# Mutating an antibody Fv against archaeal Cas2

The starting design was an antibody Fv modelled against Cas2, a CRISPR-associated endoribonuclease from Archaea. All structures and effects described here came from computation, not experiment.

Target sequence: MYLIIVYDVGVERLDAVRQYLKTQLTWIQNSVFEGPATPSQLAAIKKTLSELIDKTNDSIIFYILRNKKVMKKKTLGVTKGTISNIL

Starting design: VH: EVQLVQSGAEVKKPGASVKVSCKASGYNFLTSTLHWVRQAPGQGLEWMGRILPLFGGTNYAQKFQGRVTMTRDTSISTAYMELSRLRSDDTAVYYCARRPMNYWGQGTLVTVSS VL: QSVLTQPPSVSEAPRQRVTISCSGSSSIGDDNPIHWYQQLPGKAPKLLIYYKGKRAAGVSDRFSGSKSGTSASLAISGLQSEDEADYYCAAWDDSLSGVVFGGGTKLTVL

This is the structural model for those sequences.
């Protein structure tokens, strides 16, 4: 499977979340990580993140794709993504 | 300065839908979660759900699942909450609020009456 | 049965200390912080306390929050007439997978 993880985490927990995700996935930008994962790795990521965040304050959204090829990614400068990329 | 400016008051009949807007400024709209909270006259606060605008991901309160839709238009930094199949007990002031709900819009009164 | 239970009202004299309780049911996880909001008459709510008892920016140190298990307290010292408001606790409910608010407590400053 291929994961895209988007998060909005308070400053008190941001570095912990980011450091952990860097060990698991690739940082893209703007609180976004992506990469291939196994089902057991996804379960471990969910468990670790649930222990790191404040669920009332923080938000993490997991996009689970069958593989990387089902995703089309286009990029434009560092200021704006295309509407199709939402980045 | 952070601002959340909501659309004006509305009067609706039972069975109709309402769509309340919340225009954000003074912060990065894409990366900050917006919550929707309502308050019926003389009643307490009720959480309806939240949206993270970057990809439009949502989390709805179970009570409103199937009746509420939260969206955004990233080009104008505006979030929307649409509530369908309105009933008289949906009469309330509807608020948008930015995580951790420290900045609130001015509220939008929605009145549902026959 | 309310997930977060607050007394409907509390009152205390000026310059005194008051506490407002918030009792969570078991569906509030032990690690889920309880947040506190103040709502002045006719105004939108204002965040007071969040996360592990952190005061929001601009909130006086007269306000403090504490939590034990699924229960929490908001303490207000040096009561002033401008503290007269409704106070709500809020938390993540694991079984509902969402935020819940307590029923609110009306504070009267005598």
């Amino acid at each position: 499977m291929y994961l895209i993880i988007v998060y909005d985490v308070g400053v008190e927990r941001l570095d912990a979340v980011r450091q952990y995700l860097k060990t698991q996935l690739t940082w893209i930008q703007n609180s976004v990580f992506e990469g291939p994962a196994t089902p057991s790795q996804l379960a471990a990521i969910k468990k670790t993140l649930s222990e790191l965040i404040d669920k009332t304050n923080d938000s993490i959204i997991f996009y689970i794709l069958r593989n990387k090829k089902v995703m089309k990614k286009k990029t434009l400068g560092v200021t704006k993504g295309t509407i199709s990329n939402i980045l | 300065e952070v601002q959340l400016v909501q659309s004006g008051a509305e009067v609706k009949k039972p069975g109709a839908s309402v769509k309340v807007s919340c225009k954000a400024s003074g912060y990065n709209f894409l990366t900050s979660t917006l919550h929707w909270v309502r308050q019926a006259p003389g009643q307490g606060l009720e959480w309806m759900g939240r949206i993270l605008p970057l990809f439009g991901g949502t989390n709805y309160a179970q009570k409103f699942q199937g009746r509420v839709t939260m969206t955004r238009d990233t080009s104008i930094s505006t979030a929307y909450m649409e509530l369908s199949r309105l009933r008289s007990d949906d009469t309330a002031v509807y608020y948008c609020a930015r995580r951790p709900m420290n900045y609130w819009g001015q509220g939008t009164l929605v009145t549902v009456s026959s | 049965q309310s997930v977060l239970t607050q007394p409907p009202s509390v009152s205390e004299a000026p310059r005194q200390r008051v506490t407002i309780s918030c009792s969570g049911s078991s569906s509030i996880g032990d690690d889920n912080p309880i947040h506190w909001y103040q709502q002045l008459p006719g105004k939108a709510p204002k965040l007071l306390i969040y996360y592990k008892g952190k005061r929001a920016a601009g909130v006086s140190d007269r306000f403090s929050g504490s939590k034990s298990g699924t229960s929490a307290s908001l303490a207000i010292s040096g009561l002033q007439s401008e503290d007269e408001a409704d106070y709500y606790c809020a938390a993540w409910d694991d079984s509902l997978s969402g935020v819940v608010f307590g029923g609110g407590t009306k504070l009267t400053v005598l």

Binder residues are marked HC (heavy chain) or LC (light chain) and numbered sequentially along each chain; unmarked residues belong to the target.

The heavy chain lay against the target's strands. HC L52, HC L54 and HC F55 covered a hydrophobic patch formed by V6, Y7, I61 and Y63, while HC T33 hydrogen-bonded to D8 and HC R99 formed a salt bridge with it. The light chain faced two loops, with CDR-L1 and CDR-L3 along D54 to N57 and CDR-L2 at E12 and R13. Each variant was made from, and compared with, the best design so far, called the parent.

## 1. HC T33→I, HC R50→N and LC Y51→F

This variant was inferior by the score, and no reliable pose emerged. In the parent, HC T33 hydrogen-bonded to D8, HC R50 reached the K55 backbone, and LC Y51 rested against E12, R13 and D54. Isoleucine lacks threonine's hydroxyl and asparagine lacks arginine's reach, but the three effects could not be separated.

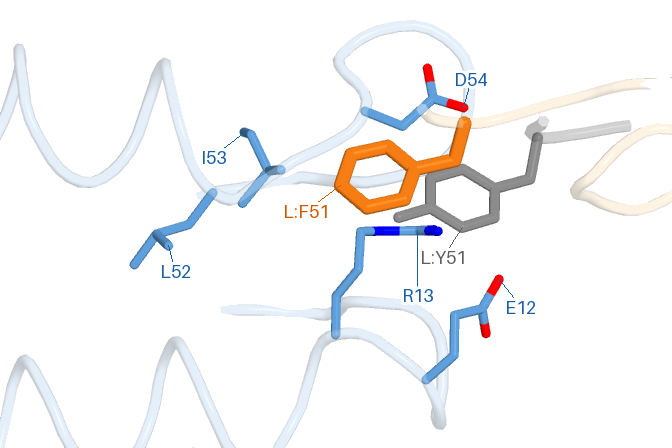
LC Y51→F is shown near E12, R13 and D54, with the old side chain gray, the new one orange and target residues blue. Dashes in these pictures mark polar contacts in a single prediction; the discussion ignores those that don't recur across predictions.

## 2. LC P33→H

Histidine here was expected to give a stronger binder. It kept proline's contact with D54 and added a backbone hydrogen bond to T56. Replacing proline frees a backbone NH and relaxes the loop, which may have helped CDR-L1 pair with the target. This variant became the parent.

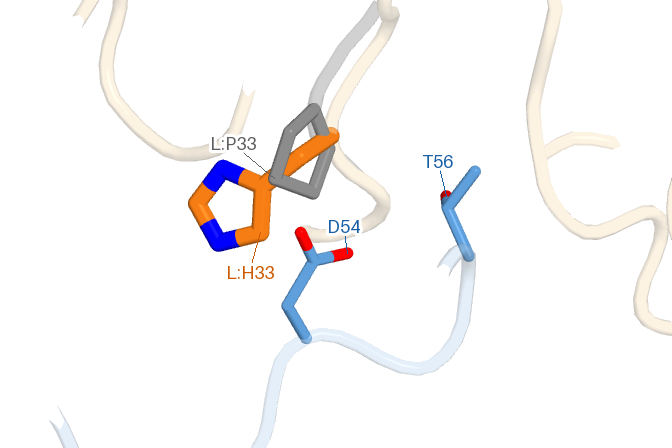
LC P33→H is shown with D54 and T56.

## 3. HC F55→D, HC T58→R and HC R99→S

The score judged this combination far inferior, and the complex could not be modelled with confidence. HC F55 had covered V6 and Y63, HC T58 had grazed I61, and HC R99 had paired with D8. Putting a carboxylate on a hydrophobic patch while removing a salt bridge was plausibly costly.

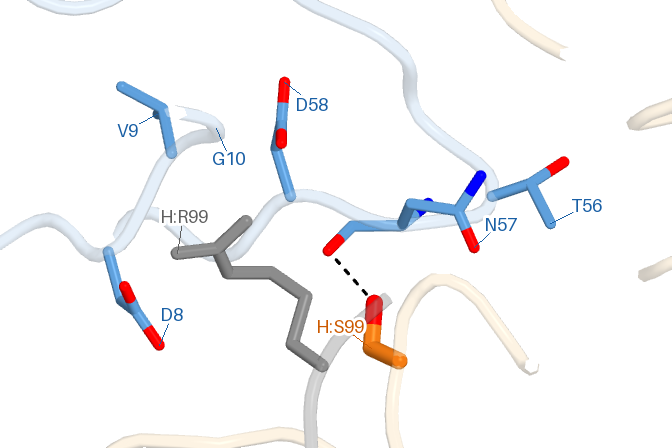
HC R99→S is shown near D8 and N57.

## 4. HC S32→P, HC L52→F and LC Y50→S

A much weaker binder was expected from these mutations, which left the pose uncertain. HC L52 had fitted among V6, Y7, D8 and I61, where phenylalanine may have been too bulky. Proline could also have distorted CDR-H1 beside D8, and serine was probably too short to keep the hydrogen bond from LC Y50 to E12.

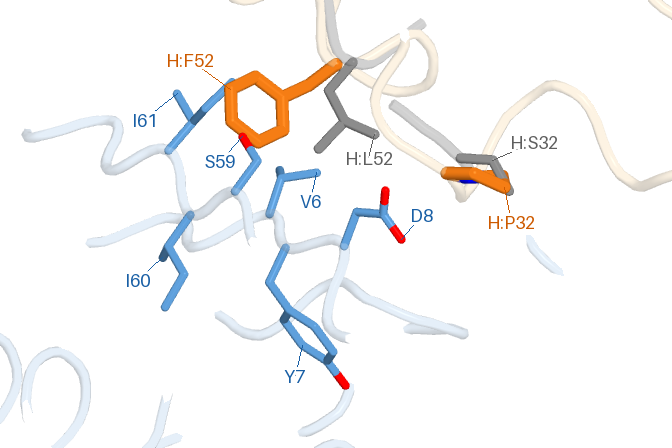
HC L52→F and HC S32→P are shown near V6, Y7, D8 and I61, with the variant laid onto the parent's pose.

## 5. HC T31→I, HC L52→S and HC G57→L

The variant proved inferior by the score, and its pose shifted. Serine at HC 52 gave up leucine's hydrophobic contacts and only brushed D8, while the new isoleucine and leucine made little contact. HC T33 lost its hydrogen bonds to D8, and HC L54 left V6. New hydrogen bonds from HC H35 to N57 and HC R50 to the K55 backbone apparently did not compensate.

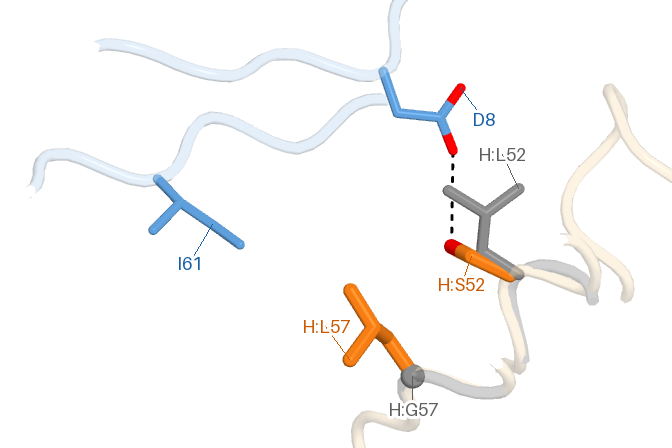
HC L52→S and HC G57→L are shown with D8 and I61, with the parent laid onto the new pose.

## 6. LC H35→N

This mutation was superior by the score and was carried forward. Histidine had hydrogen-bonded to D54 and leaned on T56 and N57, whereas asparagine made just a hydrogen bond to N57. LC K54 also lost its packing against E12. The smaller amide may have suited this polar spot, although the contacts alone did not explain the gain.

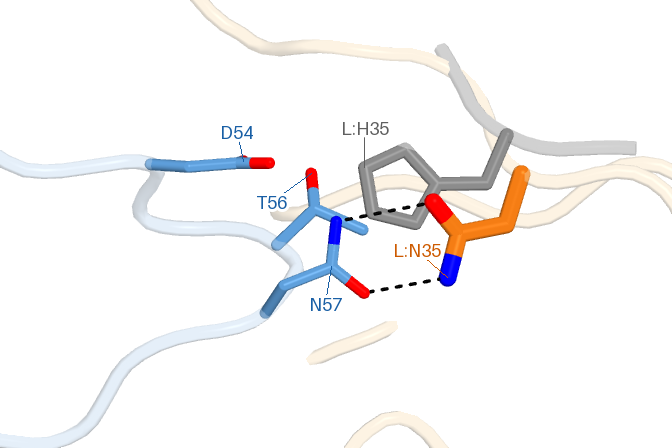
LC H35→N is shown with D54, T56 and N57.

## 7. LC D31→H

The score was essentially unchanged, so the parent stayed. Aspartate had no steady contact, and histidine only skimmed S50, E51, I53 and D54. LC N32 and LC H33 gained hydrogen bonds involving backbone atoms, with K55 and D54 respectively, and HC R99 no longer sat close to the like-charged R13. These changes looked helpful but brought no net benefit.

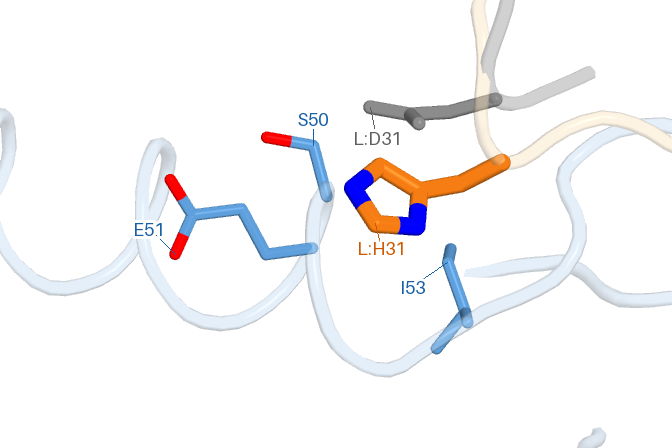
LC D31→H is shown near S50, E51 and I53.

## 8. HC S32→I, HC G57→V and LC Y50→R

Together these were expected to make a far weaker binder, and no dependable pose was found. The small HC S32 and HC G57 had sat at the edges of D8 and of I61 and Y63, where branched side chains might have crowded the loops. Arginine also put a charge where LC Y50 by now lay against N57.

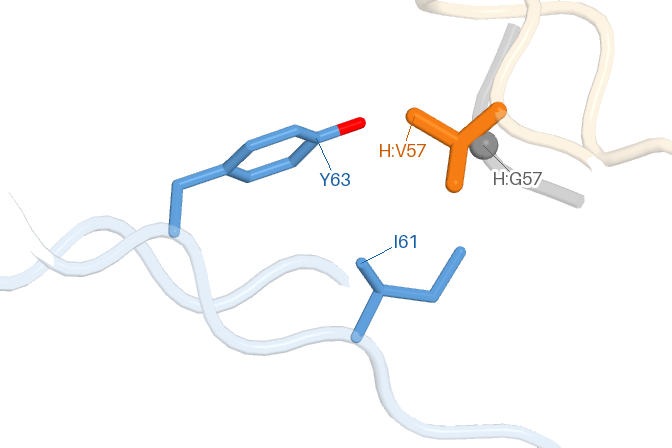
HC G57→V is shown with I61 and Y63.

## 9. LC N32→Y, LC W92→Q and LC V99→N

By the score, this variant was far inferior. Yet glutamine kept tryptophan's contacts with K55 and T56, tyrosine settled against K55, and LC N99 added a hydrogen bond to the T56 backbone. Elsewhere, HC R50 lost a hydrogen bond it had by then formed with the D58 backbone. Losing the broad indole surface may have mattered, but the contacts did not account for so large a drop.

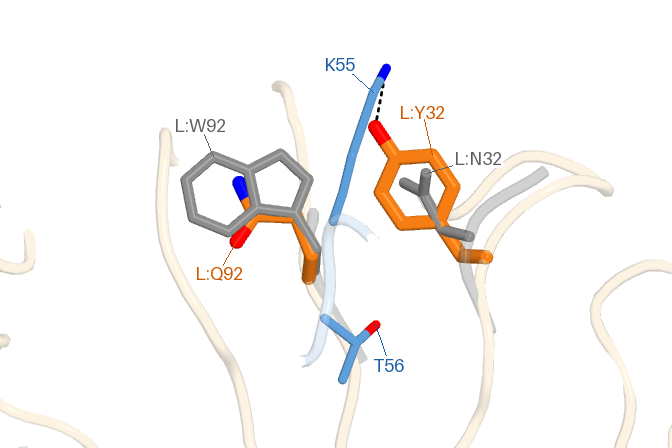
LC W92→Q and LC N32→Y are shown with K55 and T56.

## 10. HC T33→K, HC R50→K and LC V99→A

The expected result was a much weaker binder, with no trustworthy pose. Lysine could in principle pair with D8, but may have been too long for the site of HC T33. At HC 50 it kept the charge without the guanidinium that had bonded to the D58 backbone. LC V99 had made only slight contact with T56.

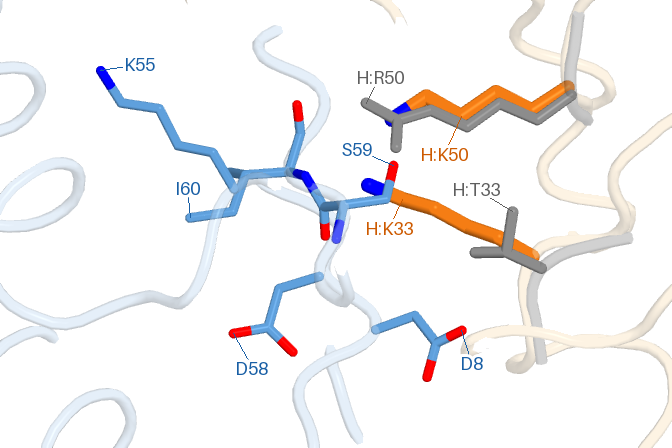
HC T33→K and HC R50→K are shown near D8, D58 and S59, with the variant laid onto the parent's pose.

## 11. HC L54→I, HC R99→Q and LC D31→H

This set was expected to yield a stronger binder and became the parent. Glutamine traded arginine's salt bridge for hydrogen bonds to the D8 side chain and the D8 and N57 backbones, and removed a positive charge near R13. HC I54 sat more firmly on V6, and LC H31 met E51. HC T33 gained a hydrogen bond to S59 and LC N32 one to the K55 backbone, while HC L52 lost contact with D8. Since LC D31→H alone had been neutral, the heavy-chain mutations probably contributed, though neither was isolated.

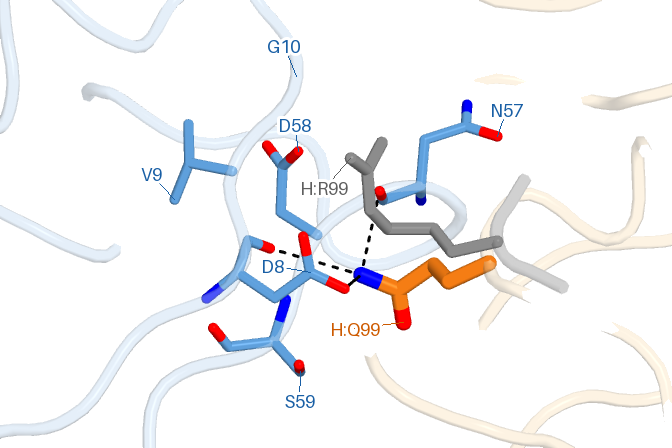
HC R99→Q is shown with D8, N57 and D58.

## 12. LC K54→L

Leucine was neither superior nor inferior by the score and was not kept. It lay against E12 in place of lysine's salt bridge. LC Y50 regained its hydrogen bond to E12, while HC R50 lost its bond to D58. The salt bridge therefore seemed replaceable.

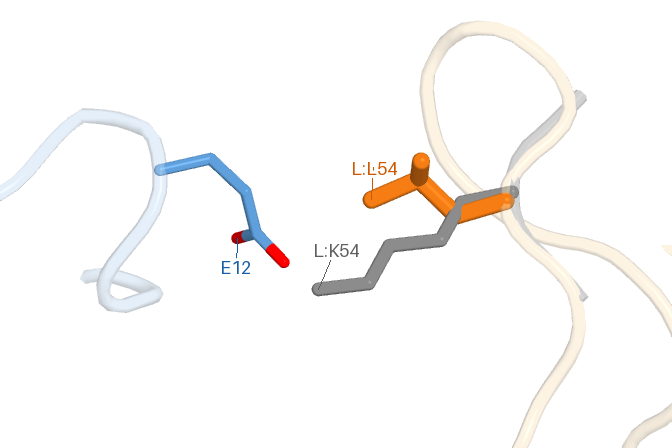
LC K54→L is shown with E12.

## 13. HC T33→G

This single mutation was far inferior by the score and left no convincing pose. Threonine had hydrogen-bonded to D8 and S59. Glycine removed the hydroxyl and added flexibility, which may also have loosened the backbone hydrogen bond to D8.

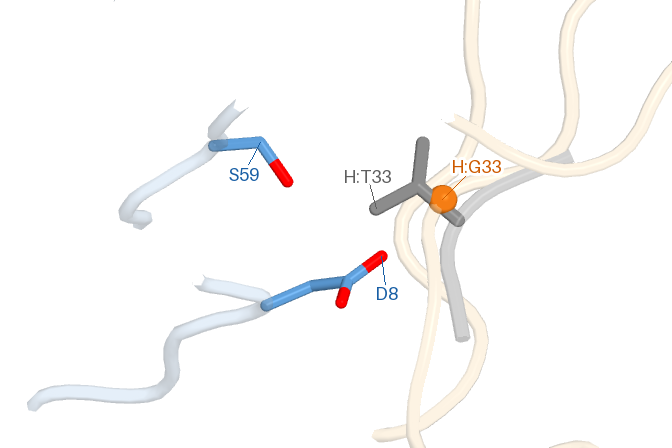
HC T33→G is shown with D8 and S59, with the variant laid onto the parent's pose.

## 14. HC N28→T

Expected binding was about the same, and the parent was retained. Neither residue made steady contact with the target, consistent with a position outside the interface.

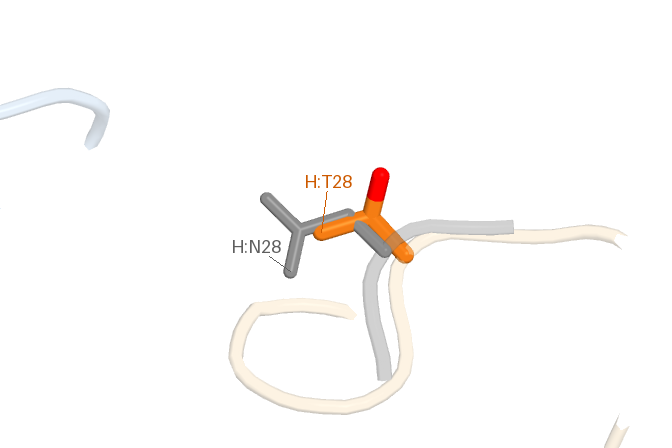
HC N28→T is shown with no target residue close enough to draw.

## 15. HC N102→D

The variant was level with the parent by the score and was set aside. Neither asparagine nor aspartate engaged the target, and a new contact between HC F55 and V32 made no evident difference.

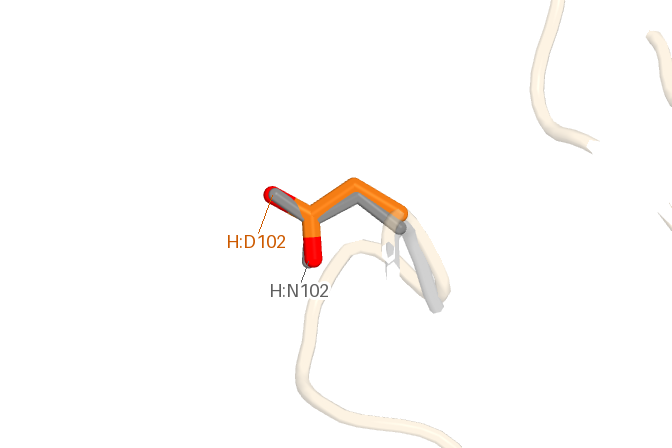
HC N102→D is shown without target residues, as none lay close enough.

## 16. HC T33→E

Glutamate was expected to give a far weaker binder, and the pose could not be resolved. It replaced the hydroxyl serving D8 and S59 with a longer, negative side chain that D8 would probably repel. Isoleucine, lysine, glycine and glutamate had all now accompanied an uncertain pose, suggesting that both threonine's size and its hydroxyl mattered.

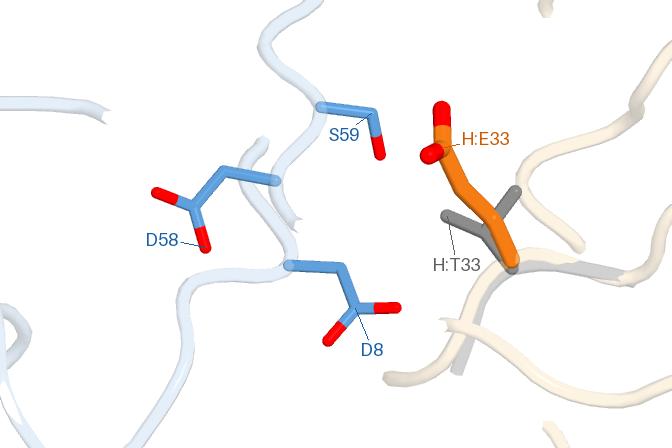
HC T33→E is shown near D8, D58 and S59, with the variant laid onto the parent's pose.

## 17. LC N32→Y

On its own, this mutation left the score much as it was and was not adopted. Both residues lay against K55, tyrosine hydrogen-bonding to its side chain where asparagine had used its backbone. HC F55 gained V32, and HC R50 lost its bond to D58. Although the parent differed, this pointed to LC W92→Q or LC V99→N as the likelier trouble in variant 9.

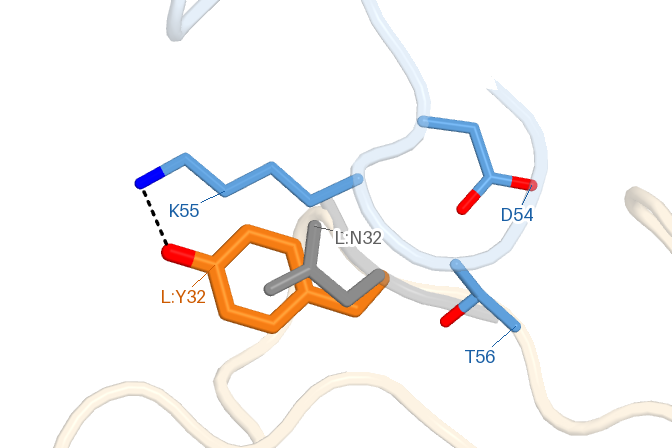
LC N32→Y is shown with D54, K55 and T56.

## 18. LC D94→E

Neither a stronger nor a weaker binder was expected, so the parent stood. Glutamate preserved the salt bridge to K55 and added some packing, while HC F55 again gained V32 and HC R50 lost its D58 bond. Either acid appeared to serve.

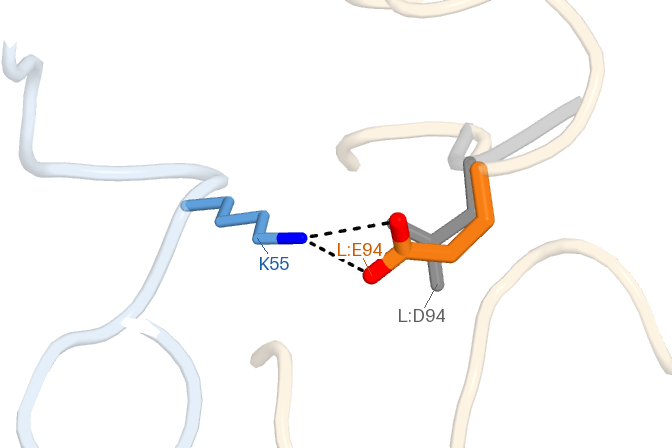
LC D94→E is shown with K55.

## The final design and what Cas2 wants

The best design was variant 11, carrying HC L54→I, HC R99→Q, LC D31→H, LC P33→H and LC H35→N. It was far superior to the start by the score, and its interface was predicted with confidence.

Final design: VH: EVQLVQSGAEVKKPGASVKVSCKASGYNFLTSTLHWVRQAPGQGLEWMGRILPIFGGTNYAQKFQGRVTMTRDTSISTAYMELSRLRSDDTAVYYCARQPMNYWGQGTLVTVSS VL: QSVLTQPPSVSEAPRQRVTISCSGSSSIGDHNHINWYQQLPGKAPKLLIYYKGKRAAGVSDRFSGSKSGTSASLAISGLQSEDEADYYCAAWDDSLSGVVFGGGTKLTVL

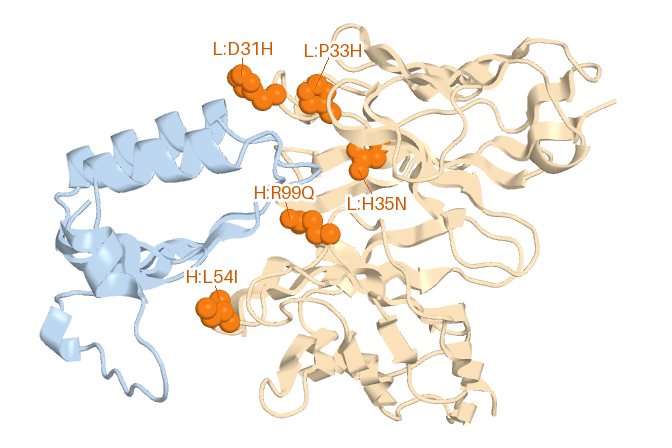
The whole final complex is shown with the target pale blue, the binder pale orange and the mutated side chains as orange spheres.

The predictions favored neutral hydrogen-bonding partners around D8: threonine at HC 33, the best-supported requirement, and glutamine at HC 99, which arrived with other mutations. They favored hydrophobic cover for V6, Y7, I61 and Y63 from HC L52, HC I54 and HC F55, with glycine at HC 57. Along the target's D54 to D58 loop, they favored histidine over proline at LC 33 and asparagine over histidine at LC 35, alongside HC R50, LC Y50, LC W92 and an acid at LC 94 facing K55. HC 28, HC 102, LC 32 and LC 54 tolerated the single mutations tried.

Above all, the predictions argued against replacing HC T33. On the weaker evidence of combined mutations, they also disfavored polar residues on the hydrophobic patch, extra bulk at HC 32, 52 or 57, and giving up HC R50, LC Y50 or LC W92.